# Substitutions in a 72-residue minibinder against a Rhodospirillales heat-shock protein

An arginine on a β-strand is the most distinctive residue of this binding site: a long, positively charged side chain among small and greasy neighbors. The target is a heat-shock protein from Rhodospirillales, and the sequence studied may be only one of its domains. The binder is a small helical protein.

Target sequence: MAAGGDEDRDWQRLDKWLWCARVAKTRADCSRLVARGAVRLNRQPVDKPHAKLRPGDVMTLALGGPERGSVRVWRILALAGRRGPAPEARALYEDLTEPPPGAPPPAAP

Starting binder sequence: QYSVEKIELLLSAHFDARKARAAFRILREMKRLKEAGREGKRYRRLERRAMRLAAGPDPLDRFFMRHLIRNL

Structure prediction before any mutation:
Amino acid sequence: MAAGGDEDRDWQRLDKWLWCARVAKTRADCSRLVARGAVRLNRQPVDKPHAKLRPGDVMTLALGGPERGSVRVWRILALAGRRGPAPEARALYEDLTEPPPGAPPPAAP
Amino acid sequence: QYSVEKIELLLSAHFDARKARAAFRILREMKRLKEAGREGKRYRRLERRAMRLAAGPDPLDRFFMRHLIRNL
């Protein structure tokens, strides 16, 4: 059963999932974001980058600084197989805050 | 700008039910005042009350509440 490893697990490391969802450019930045308390899962603060994240979880995410930061509330729809292009990343979650003012999807440069 | 329904949804997703209800009453009234062009003393008092509900050890609560208030 070639798919048994992934099917046996209904969770993913939070920092890896955030990276695959394109929350930050590097895995280290995602880990740092979690460690500094910018993430809440299911109404509970999280500070461990290896925390388990599961489909159905609700995440609150603070991006940016205190004066310019934005907040997102996401429902997790799927675990990430890889860090793919932006449309694939956006399919991993439902953005309950969407559309937030001043948070454009990446505009083509 | 978030609708009243969206504000309620976001509050319920972030806070427990009791706190979410308390915050919703405050933000709903603030939104009503803002739409009426009345961002004076009562509006600022309600803002302080909302921020008190978000006061706690987790700074994300303050960011969350401020985000909602900014988008009323």
């Amino acid at each position: 059963m070639a798919a048994g490893g992934d099917e046996d697990r209904d969770w993913q490391r939070l920092d890896k999932w955030l990276w695959c969802a394109r929350v930050a450019k590097t895995r280290a930045d995602c880990s740092r974001l979690v460690a500094r308390g910018a993430v809440r899962l299911n109404r509970q603060p999280v500070d461990k980058p290896h925390a388990k994240l599961r489909p159905g979880d609700v995440m609150t995410l603070a991006l940016g600084g205190p004066e310019r930061g934005s907040v997102r509330v996401w429902r997790i729809l799927a675990l990430a197989g890889r860090r793919g292009p932006a449309p694939e990343a956006r399919a991993l979650y439902e953005d309950l805050t969407e559309p937030p003012p001043g948070a454009p999807p990446p505009a083509a440069p | 700008q978030y609708s009243v329904e969206k504000i309620e949804l976001l509050l319920s997703a972030h806070f427990d039910a009791r706190k979410a209800r308390a915050a919703f009453r405050i933000l709903r009234e603030m939104k009503r005042l803002k739409e009426a062009g009345r961002e004076g003393k009562r509006y600022r008092r309600l803002e302080r009350r909302a921020m008190r509900l978000a006061a706690g050890p987790d700074p994300l609560d303050r960011f969350f509440m401020r985000h909602l208030i900014r988008n009323l």

The arginine is target Arg40. Around it lie the strand residues Val39, Val58, Thr60, Ala62, Val71 and Val73, with loops on either side that include Gly64, Gly65, Pro66, Leu96 and Thr97. In the starting model, binder helix 1 supplies Lys6, Leu10 and His14, while helix 4 supplies Leu60, Asp61, Phe63, Phe64 and His67. Binder Asp58 and Asp61 both form salt bridges with target Arg40.

Structures and binding changes alike are the output of a computational model; none of them has been observed in an experiment. Each candidate is compared with the baseline, meaning the best design up to that point.

## 1. Ala13Pro

The Ala13Pro variant is predicted to lose a great deal of affinity for the target. Binder residue 13 sits in helix 1, where the baseline alanine makes only slight contact with target Arg43, Val58 and Val73. With proline, the model does not settle on a reliable placement of the binder, so no new contacts can be read. A likely reason is that proline fits poorly inside a helix, because its ring removes a backbone hydrogen-bond donor. The baseline keeps Ala13.

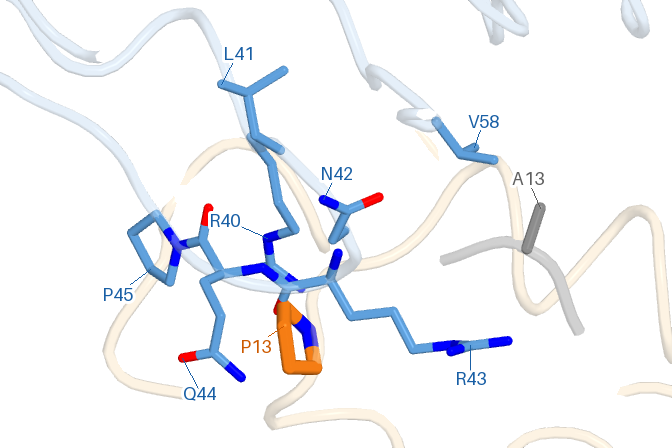
Ala13Pro, with the variant laid onto the earlier design's pose: the old side chain is gray, the new one orange, and target residues Arg40, Arg43 and Val58 are among those in blue. Dashes in these pictures mark polar contacts in a single prediction; the description keeps to bonds found in a majority of the models.

## 2. Pro59Glu

Our calculations indicate that Pro59Glu favors complex formation with the target, by a plain margin. Binder residue 59 lies at the start of helix 4, and neither the proline nor the glutamate holds a steady contact with the target. The one new interaction is distant from the substitution: the side chain of binder Tyr2 now hydrogen-bonds to the backbone of target Thr97. That bond may contribute, but the contacts do not show how residue 59 would bring it about. Glu59 is carried forward in the new baseline.

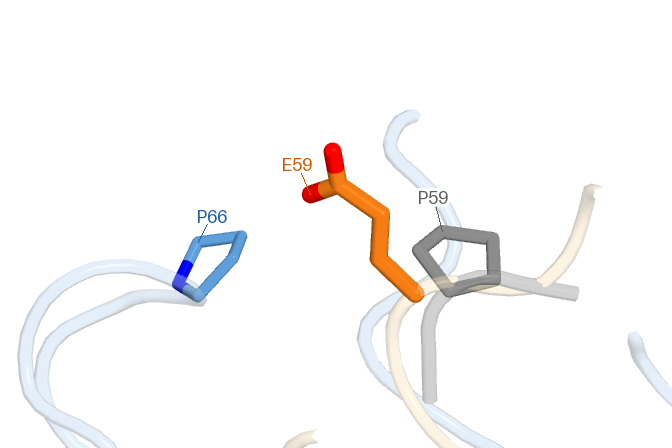
Pro59Glu in close-up, with target residue Pro66 drawn.

## 3. Arg70Leu

If you make Arg70Leu in this binder, predicted binding to the target stays about where it was. Residue 70 is near the end of helix 4. The baseline arginine has no steady contact with the target, and neither does the leucine that replaces it. Exchanging a charged side chain for a greasy one probably matters little here because neither engages the target. The baseline is unchanged and keeps Arg70.

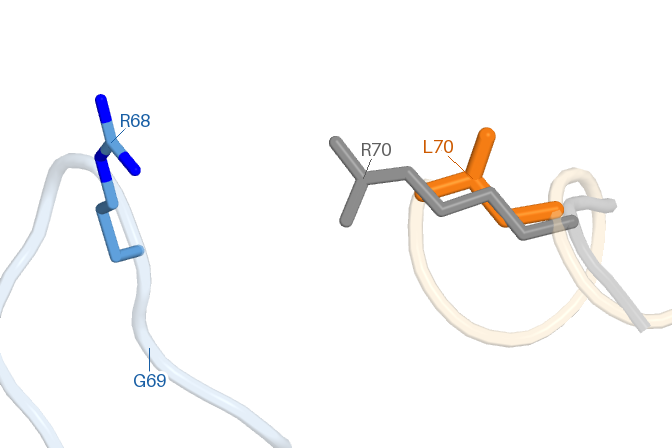
Arg70Leu in close-up, with target residues Arg68 and Gly69 drawn.

## 4. Phe64Ile

If we introduce Phe64Ile, what we see in the model is much looser binding. Binder Phe64, in helix 4, packs its aromatic ring against target Val73 in the baseline. With isoleucine, the model finds no dependable arrangement of the complex, so the replacement's contacts cannot be described. Isoleucine is also greasy, but it is smaller and has no ring, and it probably fills less of the space beside the target's valine. Phe64 stays in the baseline.

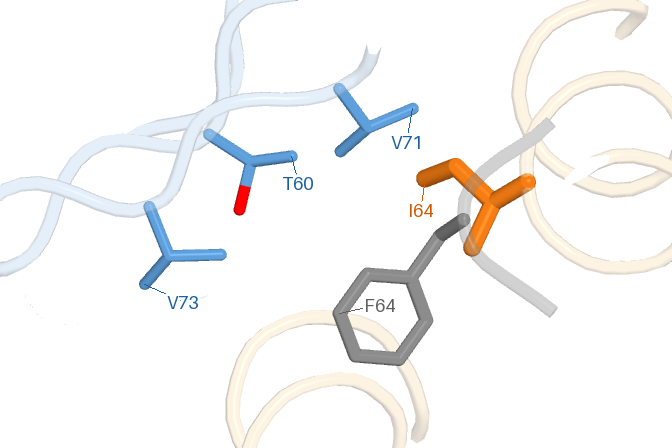
Phe64Ile in close-up, with target residues Thr60, Val71 and Val73 drawn.

## 5. Phe63Trp

Once Phe63Trp is made, the predicted interaction with the target is preserved much as in the baseline. Binder residue 63 is in helix 4, facing a target loop. Phenylalanine packs on target Pro66, and tryptophan does the same. Both side chains are large, aromatic and mostly nonpolar, which probably explains why one can stand in for the other. With no predicted gain, the baseline retains Phe63.

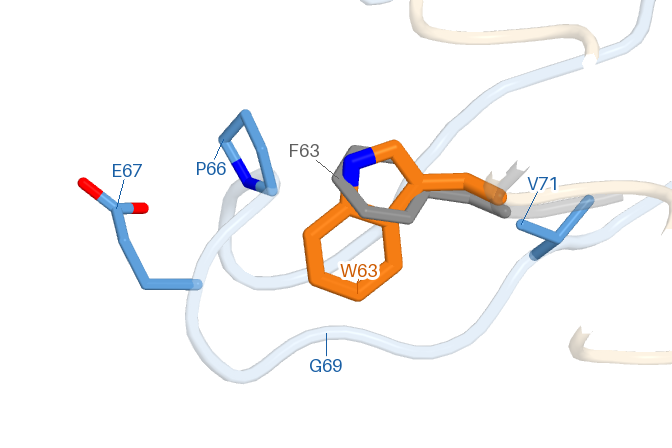
Phe63Trp in close-up, with target residues Pro66, Glu67, Gly69 and Val71 drawn.

## 6. His67Glu

The His67Glu variant is predicted to lose affinity for the target, a plain drop rather than a collapse. Binder His67, in helix 4, packs on target Val71. Glutamate still packs there, and neighboring binder Phe64 gains a contact with the same valine. The count of neighbors therefore does not account for the loss. Chemistry offers a possible reason: a negatively charged side chain is a poor partner for a nonpolar valine. His67 remains in the baseline.

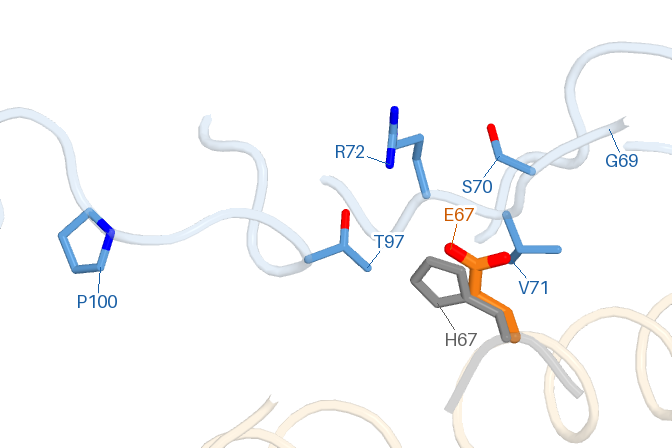
His67Glu in close-up, with target residues Gly69, Ser70, Val71 and Thr97 among those drawn.

## 7. Ala13Tyr

Our calculations indicate that Ala13Tyr strongly disfavors complex formation with the target. The baseline alanine in helix 1 only grazes target Arg43, Val58 and Val73. Tyrosine does much more on paper: it packs on target Val58, Val73 and Leu96 and hydrogen-bonds to target Arg75. Yet the predicted affinity falls sharply, so these added contacts do not pay for themselves. The likeliest cause is bulk, since a large ring must be fitted where a very small side chain sat. Ala13 is kept.

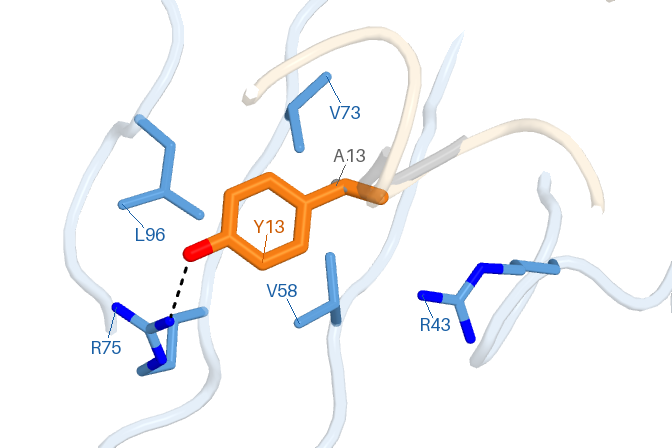
Ala13Tyr in close-up, with target residues Arg43, Val58, Val73, Arg75 and Leu96 drawn.

## 8. Asp61Gly

If you make Asp61Gly in this binder, predicted binding to the target goes down sharply. Binder Asp61, in helix 4, forms a salt bridge with target Arg40. Glycine has no side chain to offer and makes only slight contact with that arginine. Binder Phe64 picks up packing on target Val71, but this does not rescue the prediction. Losing the negative charge opposite Arg40 is the probable reason. The baseline keeps Asp61.

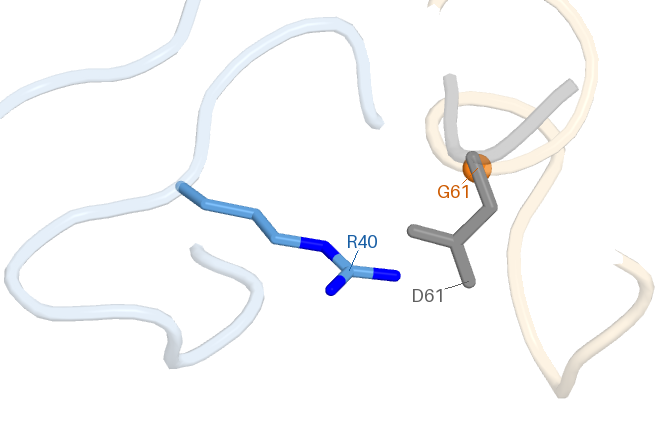
Asp61Gly in close-up, with target residue Arg40 drawn.

## 9. Leu10Ile

If we introduce Leu10Ile, what we see is much looser predicted binding. Binder Leu10, in helix 1, packs on target Val73, Leu96 and Thr97. Isoleucine keeps Val73 and Thr97, loses Leu96 and adds target Val71. Other binder residues shift too: Leu9 reaches target Leu96 and Phe63 reaches target Ala62 and Gly69, while Leu60 gives up its packing on target Val39 and Thr60. Leucine and isoleucine are equally greasy and equal in size, so the difference probably lies in the shape of the side chain. Leu10 stays.

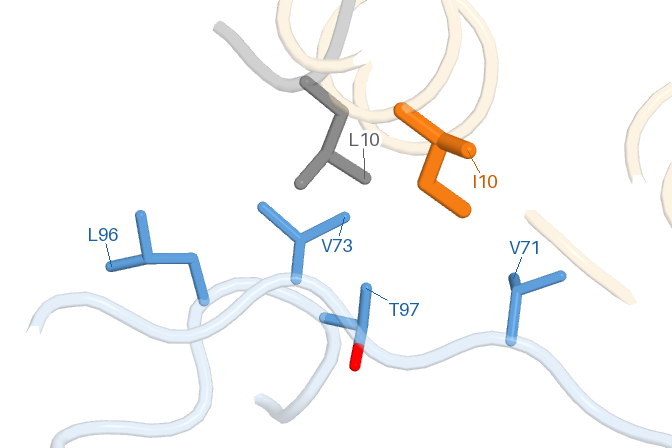
Leu10Ile in close-up, with target residues Val71, Val73, Leu96 and Thr97 drawn.

## 10. His14Asn

Once His14Asn is made, the interaction with the target is heavily undermined, according to the model. Binder His14, in helix 1, hydrogen-bonds to target Arg40 and Thr60 and packs on both. Asparagine keeps hydrogen bonds to both, and the binder's backbone at residue 14 adds another to Arg40. What disappears is the packing on Arg40. Asparagine is smaller and lacks an aromatic ring, so hydrogen bonding alone is probably not enough here. The baseline retains His14.

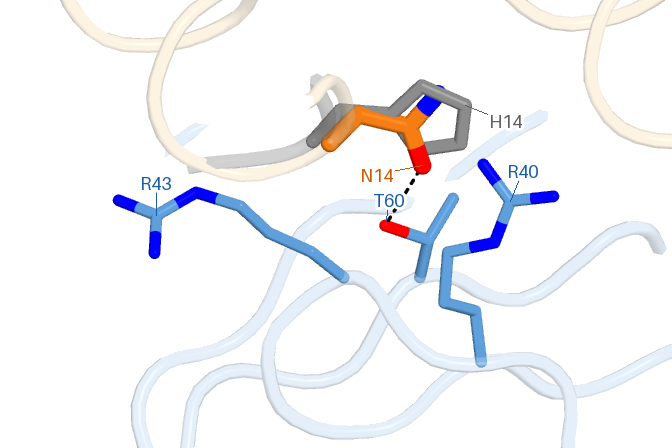
His14Asn in close-up, with target residues Arg40, Arg43 and Thr60 drawn.

## 11. Lys6Leu

The Lys6Leu variant is predicted to lose affinity for the target, by a plain margin. The side chain of binder Lys6, in helix 1, hydrogen-bonds to the backbone of target Leu96. Leucine cannot make that bond, which is the simplest explanation for the loss, and it only grazes target Leu96 and Thr97.

Changes elsewhere cloud the picture. Binder Tyr2 loses its hydrogen bond to the backbone of target Thr97, and binder Leu10 loses its packing on Leu96. In return, binder Ala13 packs on target Pro109, and binder Phe64 packs on target Thr60 and Val71. Lys6 stays in the baseline.

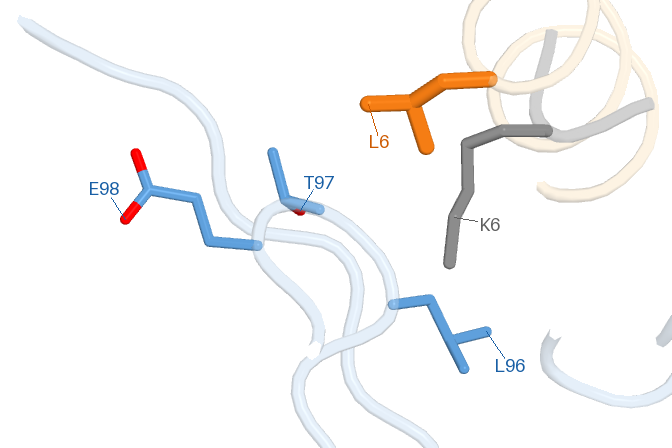
Lys6Leu in close-up, with target residues Leu96, Thr97 and Glu98 drawn.

## 12. Phe63Arg

Our calculations indicate that Phe63Arg favors complex formation with the target, by a plain margin. The baseline phenylalanine in helix 4 packs on target Pro66. Arginine keeps that packing, adds target Ala62, and its side chain hydrogen-bonds to the backbone of target Leu63, Gly64, Gly65 and Ser70. Phenylalanine's side chain cannot form such bonds, so this new polar network probably drives the gain. Arg63 joins Glu59 in the new baseline.

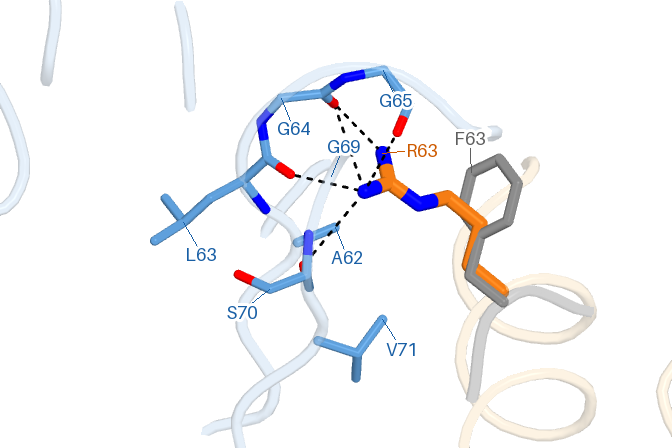
Phe63Arg in close-up, with target residues Ala62, Leu63, Gly64, Gly65 and Ser70 among those drawn.

## 13. Ala17Ser

If you make Ala17Ser in this binder, predicted binding to the target stays put. Residue 17 is in helix 2, and neither the alanine nor the serine has a steady contact with the target. The substitution adds a small polar group, but away from the interface it probably has little to act on. The baseline keeps Ala17.

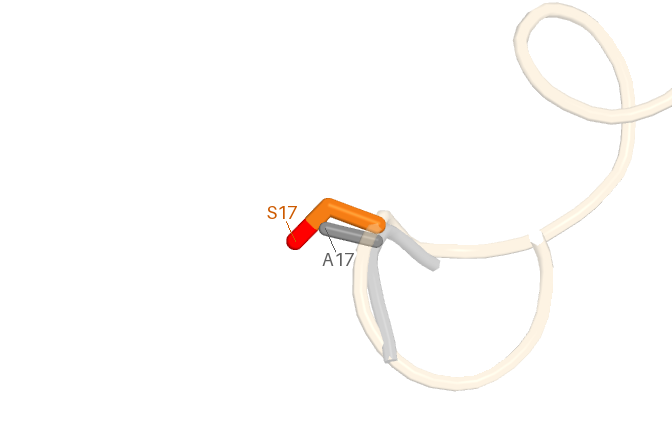
Ala17Ser in close-up, with no target residue close enough to be drawn.

## 14. Arg63His

If we introduce Arg63His, what we see is looser predicted binding, by a plain margin. The baseline arginine in helix 4 packs on target Ala62 and Pro66 and hydrogen-bonds to the backbone of target Leu63, Gly64, Gly65 and Ser70. Histidine shows none of those hydrogen bonds and makes only light contact with target Ala62, Pro66 and Val71. Its shorter side chain probably cannot replace the arginine's reach. Arg63 remains.

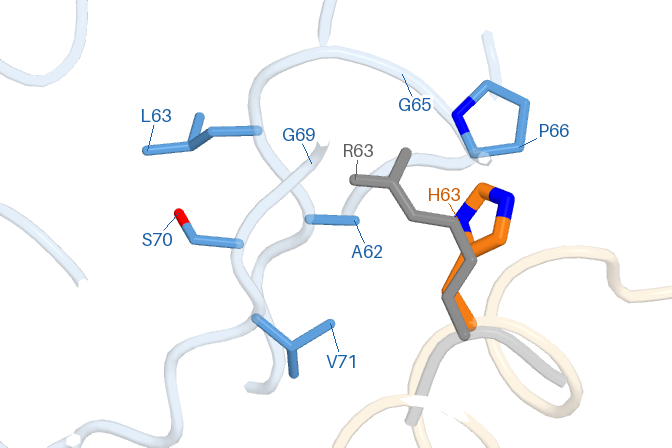
Arg63His in close-up, with target residues Ala62, Leu63, Gly65, Pro66 and Ser70 among those drawn.

## 15. Ala13Phe

Once Ala13Phe is made, the predicted interaction with the target is undermined, plainly but not drastically. The baseline alanine in helix 1 touches target Arg43, Val58 and Val73 only slightly, whereas phenylalanine packs on target Val58 and Leu96. Elsewhere, the backbone of binder His14 gains a hydrogen bond to target Arg40, and binder Arg63 loses its packing on target Pro66. As with tyrosine at this position, extra contact comes with weaker predicted binding, which again suggests that a large ring is too bulky here. Ala13 is retained.

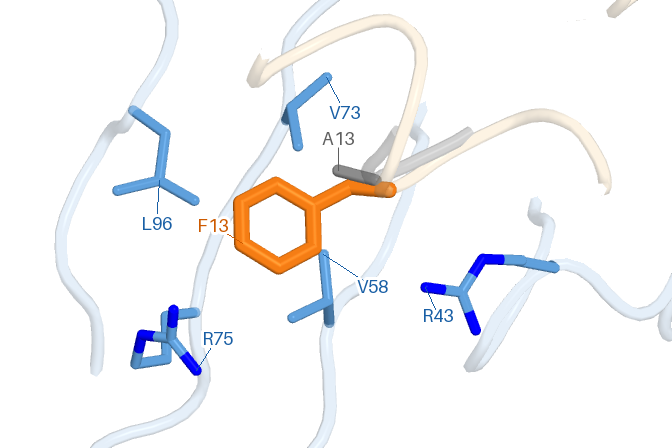
Ala13Phe in close-up, with target residues Arg43, Val58, Val73, Arg75 and Leu96 drawn.

## 16. Arg70Asn

The Arg70Asn variant is predicted to keep roughly the affinity of the baseline. In this baseline, binder Arg70, near the end of helix 4, lightly touches target Pro66. Asparagine, which is shorter and uncharged, has no steady contact at all. The lost touch was probably too slight to matter, in keeping with the earlier leucine result. The baseline keeps Arg70.

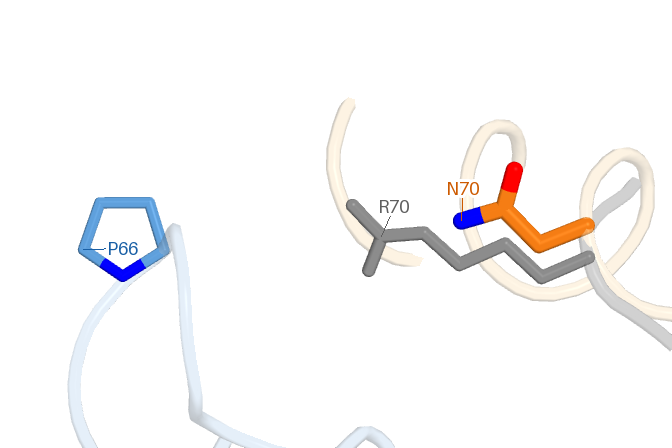
Arg70Asn in close-up, with target residue Pro66 drawn.

## 17. Arg63Tyr

Our calculations indicate that Arg63Tyr disfavors complex formation with the target, by a plain margin. The baseline arginine's packing on target Ala62 and Pro66 gives way to light contact with Ala62, Pro66 and Val71. Its hydrogen bonds to the backbone of target Leu63, Gly64, Gly65 and Ser70 are gone. Tyrosine carries a polar group, but only one, and it probably cannot take over the arginine's several bonds. Arg63 stays in the baseline.

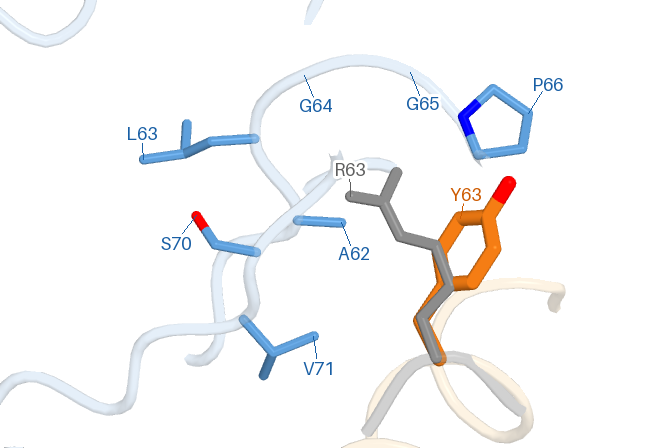
Arg63Tyr in close-up, with target residues Ala62, Leu63, Gly64, Gly65 and Ser70 among those drawn.

## The best design

The best design carries two substitutions, Pro59Glu and Phe63Arg, and its predicted binding is far better than that of the starting binder. The model is confident of its interface.

Final binder sequence: QYSVEKIELLLSAHFDARKARAAFRILREMKRLKEAGREGKRYRRLERRAMRLAAGPDELDRRFMRHLIRNL

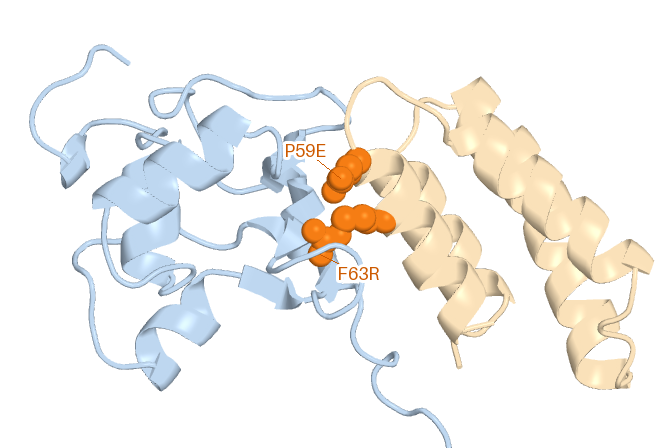
The whole final complex, with the target in pale blue, the binder in pale orange, and the side chains that differ from the start as orange spheres.

## What this target wants from a binder

The predictions favor a negative charge opposite target Arg40. Binder Asp61 provides it, and removing that side chain costs a great deal. They also favor histidine at binder position 14, where it both packs on and hydrogen-bonds to Arg40 and Thr60; asparagine keeps the bonds but not the predicted affinity.

The valines and Leu96 of the target call for greasy side chains of the right shape. Leucine at binder position 10 and phenylalanine at position 64 are both strongly preferred over isoleucine. At position 67, beside target Val71, histidine is preferred over a negatively charged glutamate.

The target's loops reward side chains that reach their backbone. Arginine at binder position 63 is the clearest case: it is predicted to beat phenylalanine, histidine and tyrosine, while tryptophan merely matched phenylalanine. Lysine at position 6 is preferred over leucine, although other contacts changed along with it.

Position 13 is best left as alanine. Tyrosine and phenylalanine both gain contacts yet lose predicted affinity, and proline fares badly too. More contact is therefore not a reliable guide to better binding.

Positions 17 and 70 tolerate the changes tried, so they offer little leverage. Glutamate at position 59 is favored over proline, but for reasons the contacts leave unclear. Binder Tyr2, Ser12, Phe15 and Leu60 also touch the target in the final model, but with no substitutions made there, their importance remains open.